# Shaping a minibinder for a SAP domain-containing protein

The starting design is a 93-residue minibinder that rests its first two helices against a SAP domain-containing protein from Pleosporomycetidae, possibly a single domain of it. All structures and binding effects here are computed, and none is measured.

Target: MENVAPQPEPQPGPQPDFQRLTGALQDIATEYEKLVNLPPIAESAAIMQHIQEMQRQIQQTRTDITTDRRVTEYNSIARIQNSSVRKSDTPLTALRDYTTNADIPGFPATSAHLSNMSGPALDNVLTALGLPTNGSTEEKEKELRFYIGLKDPY

Starting design: SELSELELLEKKIRKKINELIQEAMSIYMEMFAKGLYNRRLFNLMQQLVSEHFKDNDEIIVNVKGEEYKLSKKDAKEFFKKAEKKVDEYEKSQ

Predicted structure:
């Protein structure tokens, strides 16, 4: 996992700032642990519970931010790949769920499949991509087609 | 006095915690200005800053090289504005 895709960006991004922040938060948790290890004053169990909750929140926040970055990068590449698609039966590169980085059940395999999707099927995919589900089936299809990188057929 | 050694140690630890909270808040404010709208991080920072004000009348932050001394009221105003951004981000998903 230490090797990333070729040509990382040369400028510092949000990830270094986030590592600075989580580092400071972890140092705070460490100092609170020292406080718990002093001879009991009062509420030692409450302090320990607070520390444990802080550690859980830090871990979940790290996971949330890492997942967001990974899915954003993956879906950007997938859109680029789909922008080269010219035929209705060429396999699409599936985008992933915006919040989980997981496969989206029912993502259309081809442009032809996308054209045949029902409203509820479109709603499922649109929701997984963080897109609105209001509008007609035709509007939903056009929004999805545009978002996943397909060129306007017209 | 031996009794006050424990009190001095506790004070030292709490002083360090307060210094680290100021550092974390400084970083958080810079990242928030860059669009970090994570609910869990918002809640954690608000809680830590509340802990800071149990021992202090102000929180000193460095944002983009500038030092600011924020009162409890100033901090509450920041978190009120920050909460609106976090709420808007969550609803736009």

Binder helix 1 lays I13, I17, L20 and I27 along the target from L38 back to R20. Helix 2 contributes L41, L44 and L48, with salt bridges around this oily core. Each design carries substitutions in the binder and is compared with the baseline, the best design so far.

## E30A/R40M/E51L

E30 in helix 1 pairs with target R20. In helix 2, R40 pairs with target D64, and E51 grazes target Y32. Does this variant gain or lose predicted affinity?

It loses affinity. The pose shifts, L51 meets target Y32, and M40 still touches target D64. Both salt bridges are gone, a plausible cost, though no substitution is isolated.

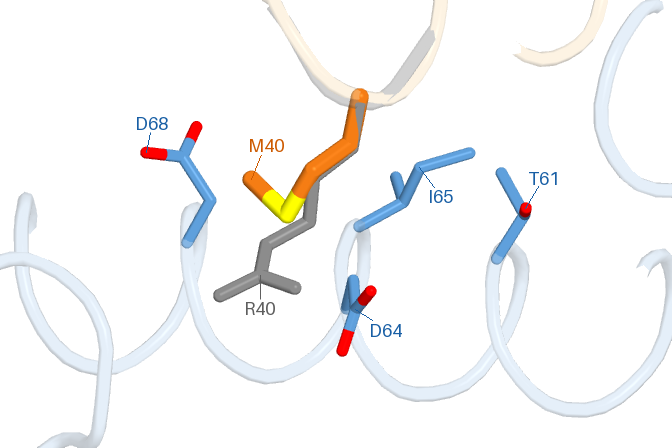
R40M near target T61, D64, I65 and D68, with the old side chain gray, the new one orange and target residues blue. Only one of the repeated predictions is pictured each time, with dashes for its possible hydrogen bonds; the text goes by what most predictions agree on, which may be fewer bonds.

## E30D/L44M

E30 pairs with target R20, while L44 in helix 2 rests against target L25. Is this variant predicted to bind worse than the baseline?

No, better, and both substitutions carry forward. M44 reaches target L25, Q57 and I58. That broader contact may outweigh D30 losing the salt bridge and sitting near the like charge of target D17.

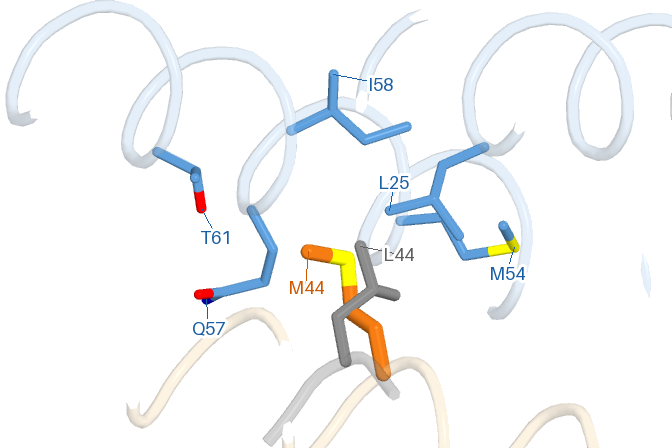
L44M among target L25, M54, Q57, I58 and T61.

## M31A/M44L/F78Y

M31 in helix 1 covers target D17, F18 and L21, and M44 meets target L25, Q57 and I58. F78 in helix 3 has no lasting contact. Does this trio make the modelled binder stickier?

Yes, and it becomes the baseline. The pose shifts, L44 adds target T61, and A31 only brushes target P16. The target's proline-rich N-terminal stretch now engages the binder: Y78 meets its Q7 and P8, M29 its P6, F32 its P8, and A33 its Q11. This added surface probably helps, but no single substitution can take the credit.

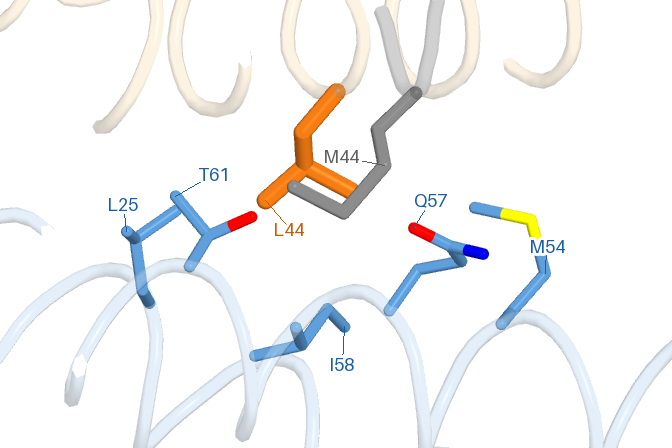
M44L among target L25, M54, Q57, I58 and T61.

## I17E/L20M

In helix 1, I17 lies against target E31 and Y32, and L20 against target D27, I28 and E31. Does predicted affinity rise or fall?

It falls sharply, and no reliable complex emerges. Putting a negative charge into the oily core beside acidic target residues is the likelier problem, although L20M may contribute.

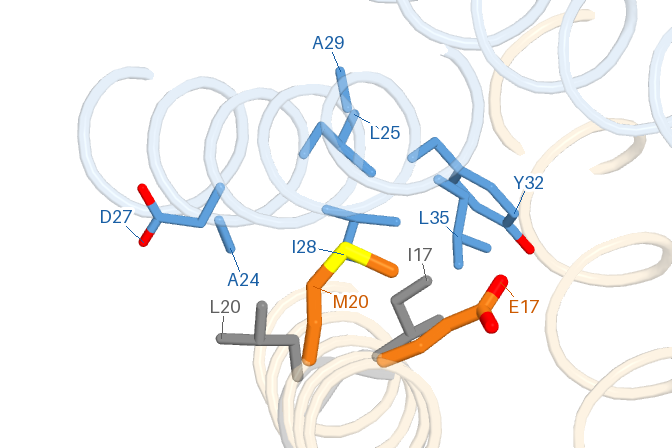
I17E/L20M on the earlier pose, near target D27, I28, Y32 and L35.

## L3W/A33V

Both sit in helix 1. L3 makes no lasting contact, while A33 touches target Q11 and shares a backbone hydrogen bond with it. Is predicted binding worse?

Yes, far worse. Neither new residue holds the target, and binder R40 loses its hydrogen bond to target Q60. Valine's branching may suit this helix poorly, but its effect cannot be separated from tryptophan's.

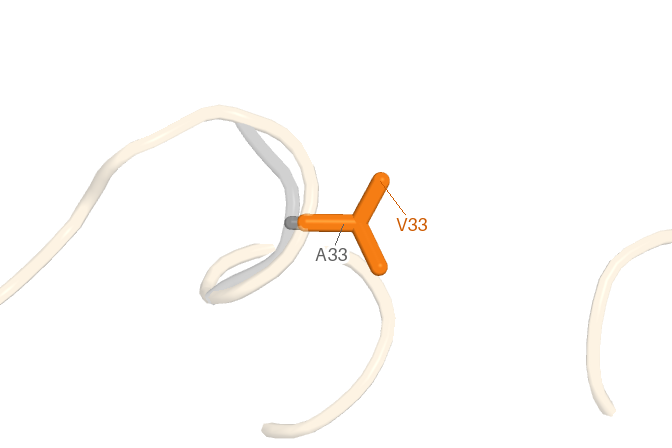
A33V, with the old binder overlaid on the new pose.

## E10M/A33Y

E10 in helix 1 leans on target L35 and L38, and A33 holds target Q11. Is this design expected to be stickier?

No, much less sticky. M10 meets target I41 instead, and Y33 has no persistent partner. The ring may crowd the target's N-terminal stretch, though either substitution could be responsible.

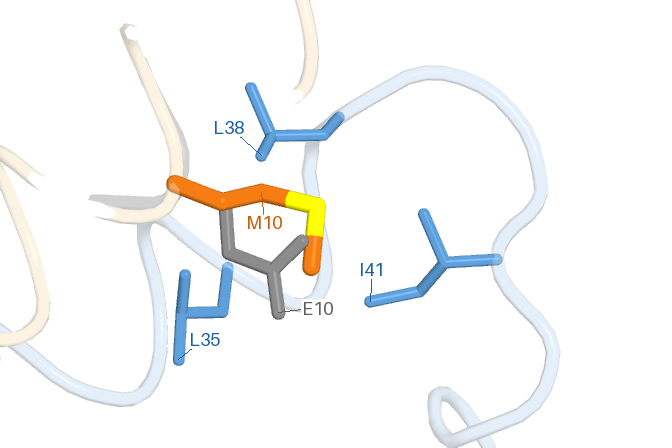
E10M near target L35, L38 and I41.

## L36Y

L36, in the loop after helix 1, touches target P16 and F18. Does tyrosine gain or lose predicted affinity?

Neither, so the baseline stays. Y36 keeps those partners, adds target L21 and I65, and hydrogen bonds to target D68. Binder K34 and N38 lose contacts, perhaps offsetting the gain.

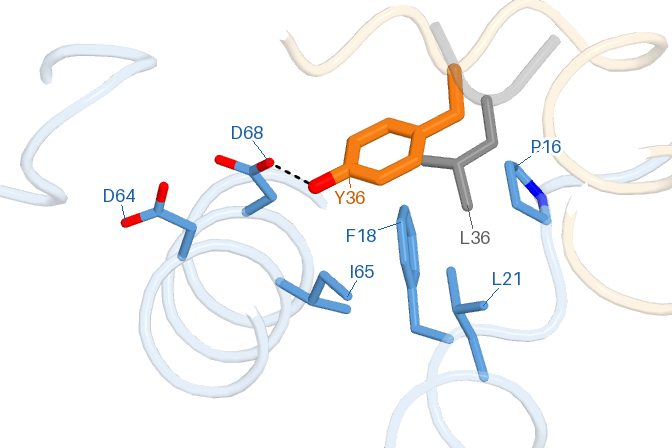
L36Y among target P16, F18, L21, D64, I65 and D68.

## K34N

Binder K34 ends helix 1 and lies along target P14, Q15 and P16. Is asparagine predicted to bind worse?

No, it is about equivalent, and is not retained. N34 touches only target P16, suggesting that lysine's longer reach is dispensable.

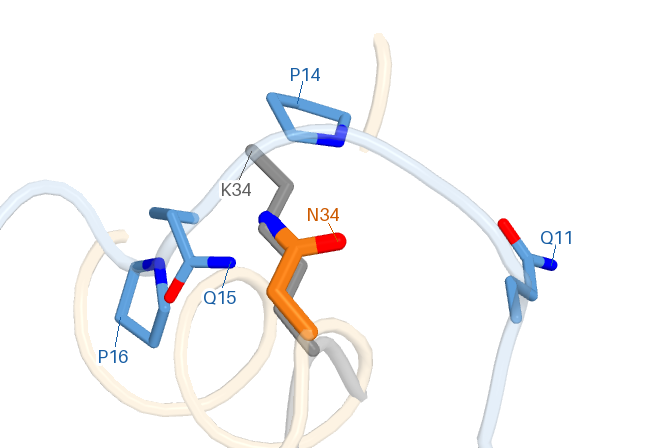
K34N beside target Q11, P14, Q15 and P16.

## R14F/Y78V

R14 in helix 1 rests on target L35, and Y78 on target Q7 and P8. Does this pair make the modelled binder stickier?

No, far less sticky, with no trustworthy pose. Valine removes a flat ring well suited to lying against proline, while phenylalanine replaces a flexible, charged side chain. Either could matter.

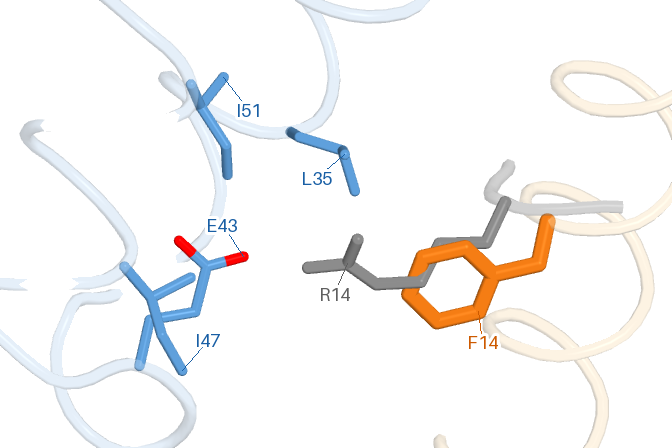
R14F on the earlier pose, near target L35, E43, I47 and I51.

## A33E

A33 holds target Q11 through its backbone. Does glutamate raise or lower predicted affinity?

Affinity is about unchanged, and alanine stays. E33 lets go of target Q11, and contacts with target P6 and P8 thin out. Losing target Q11 alone therefore seems insufficient to explain the valine and tyrosine designs.

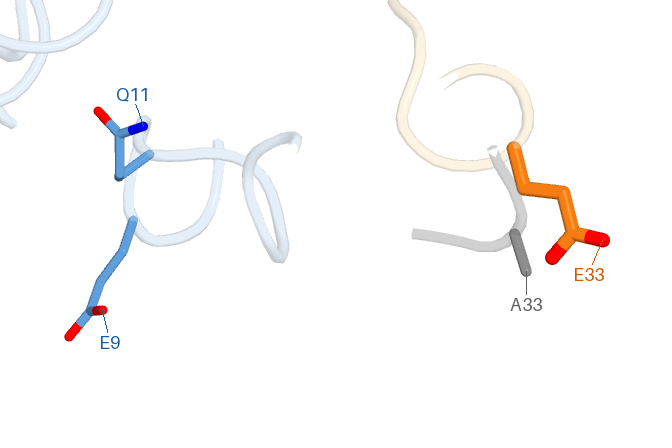
A33E near target E9 and Q11.

## Y28I/M45W

Y28 in helix 1 skims target L21, and M45 in helix 2 skims target L25. Is this variant predicted to bind worse?

Yes, it is worse. I28 settles against target L21, while W45 finds no stable partner. Contacts elsewhere are both gained and lost, leaving the cause unclear.

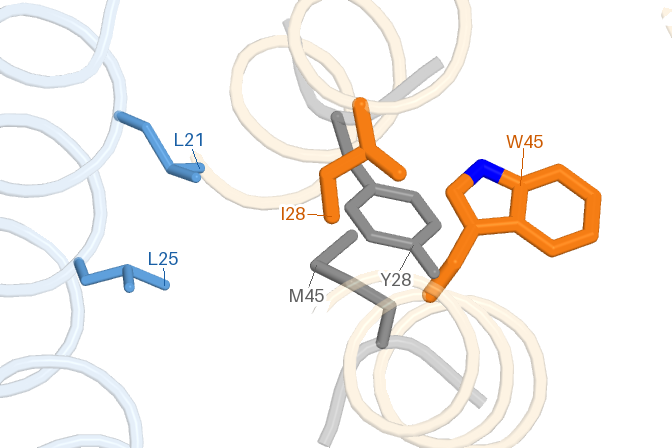
Y28I/M45W near target L21 and L25.

## K16R

K16 in helix 1 lies against target E31. Does arginine make the binder stickier in the model?

Yes, and K16R joins the baseline. R16 has the same partner, so the contacts do not explain the gain. Its broad, positively charged tip may suit the acidic neighbor better.

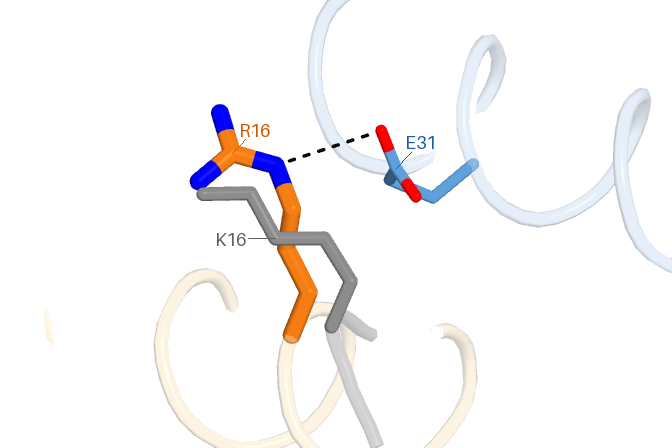
K16R beside target E31.

## K81E

K81 in helix 3 hydrogen bonds to target Q7 and touches target P8. Does reversing its charge gain or lose predicted affinity?

It loses affinity. E81 keeps neither contact. Glutamate is shorter, cannot donate lysine's hydrogen bond, and may be repelled by this acidic stretch of the target.

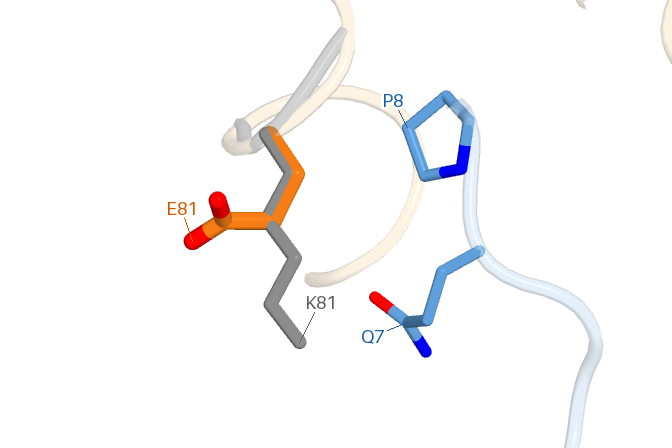
K81E near target Q7 and P8.

## R16W

R16 rests against target E31. Is tryptophan expected to bind worse?

Yes, much worse. W16 makes no lasting target contact. Together with lysine and arginine, this suggests that the site prefers a flexible, positive side chain to a bulky ring.

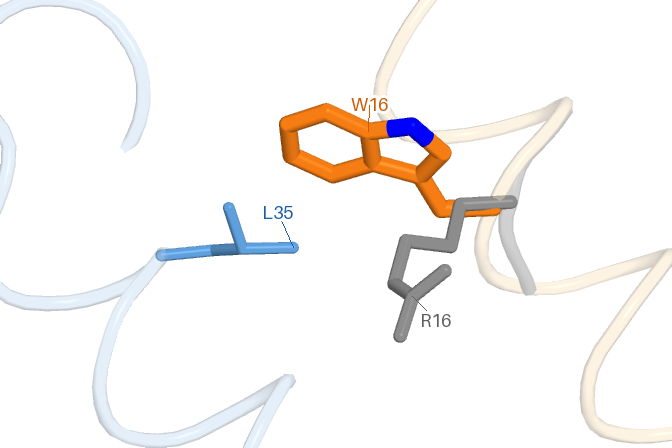
R16W near target L35.

## E23L/R40G/L44W

E23 in helix 1 has no regular partner. R40 bonds to target Q60 and D64, and L44 nestles among target L25, Q57, I58 and T61. Is the modelled binder stickier?

No, far less sticky, and it cannot be placed reliably. Glycine removes the polar anchor and may loosen helix 2, while tryptophan may overfill leucine's site. The individual effects remain unresolved.

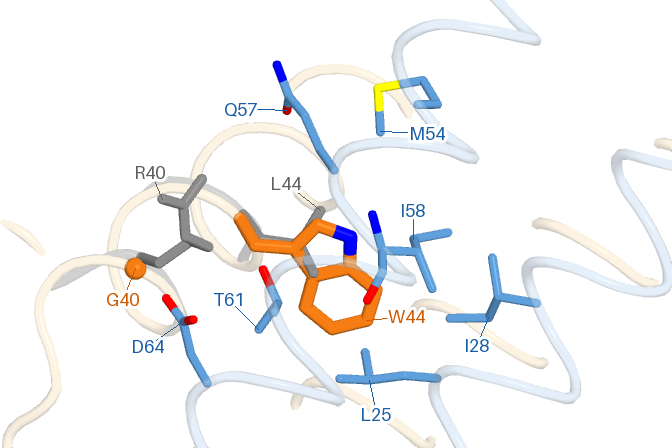
R40G/L44W on the earlier pose, near target L25, Q57, I58, T61 and D64.

## Y28L

Y28 only grazes target L21. Does leucine gain or lose predicted affinity?

It loses affinity. L28 has no persistent target contact, and the interface offers little explanation. Since the isoleucine design also fell back, tyrosine may support the binder's own structure.

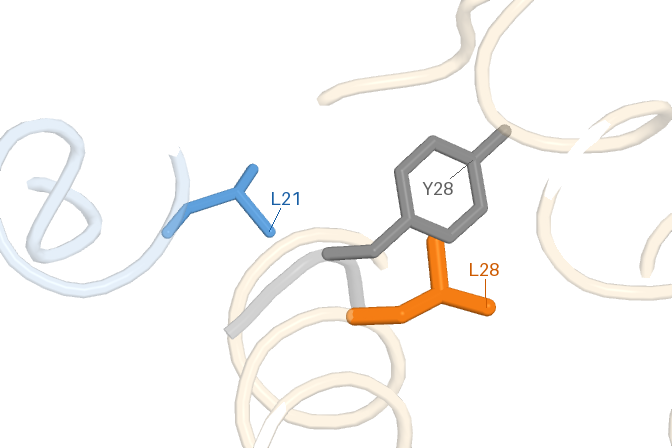
Y28L near target L21.

## K34V

Binder K34 runs along target P14, Q15 and P16. Is valine predicted to bind worse?

Yes, far worse, with no dependable pose. Asparagine was tolerated, so losing charge or length seems an insufficient reason. Valine's branching near the backbone may disturb the helix end.

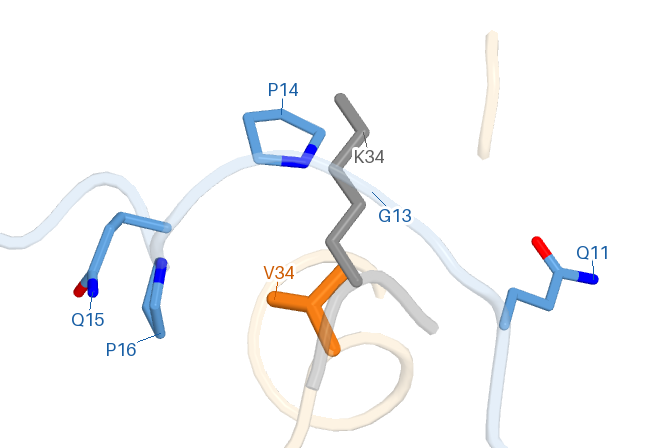
K34V on the earlier pose, near target Q11, G13, P14, Q15 and P16.

## I13L/K54P/Y78F

I13 in helix 1 contacts target K34, L35 and L38. K54 in helix 2 brushes target H50, and Y78 meets target Q7 and P8. Is this design expected to be stickier?

No, much less sticky, and no credible complex forms. Proline in a helix is the natural suspect, though the other substitutions are not cleared.

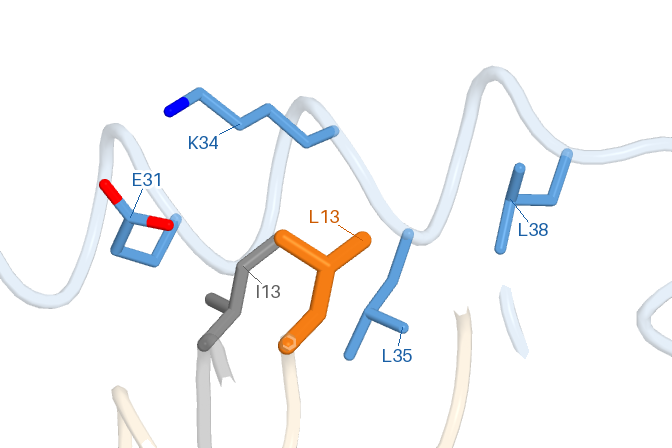
I13L on the earlier pose, near target E31, K34, L35 and L38.

## What the target wants

The best design carries E30D/M31A/F78Y/K16R, with position 44 back at leucine. It is predicted to bind far better than the start, with a confidently modelled interface.

Final design: SELSELELLEKKIRKRINELIQEAMSIYMDAFAKGLYNRRLFNLMQQLVSEHFKDNDEIIVNVKGEEYKLSKKDAKEYFKKAEKKVDEYEKSQ

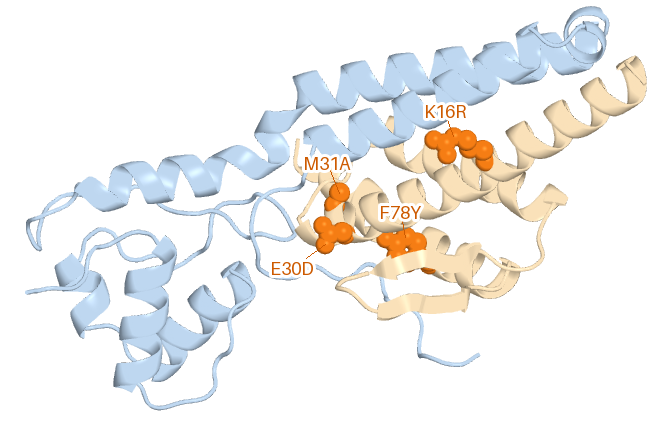
The final complex, target pale blue and binder pale orange, with side chains that differ from the start as orange spheres.

The predictions favor an aliphatic core at binder positions 13, 17, 20, 27, 41, 44 and 48, with leucine or methionine at 44. Beside it, they favor arginine at 16 against target E31, and keeping R40 paired with target D64.

The favored designs also hold the target's N-terminal stretch through M29, F32, Y78 and K81, with a small alanine at 31. Of these, only K81 was changed alone, and lysine beats glutamate. Tyrosine is preferred at 28 despite its slight contact, while Y36, N34 and E33 are each tolerated.

The predictions argue most directly against tryptophan at 16, leucine at 28, valine at 34 and glutamate at 81. Combined substitutions add less certain warnings against charge in the core, valine or tyrosine at 33, oversized residues at 44, and glycine or proline within helix 2.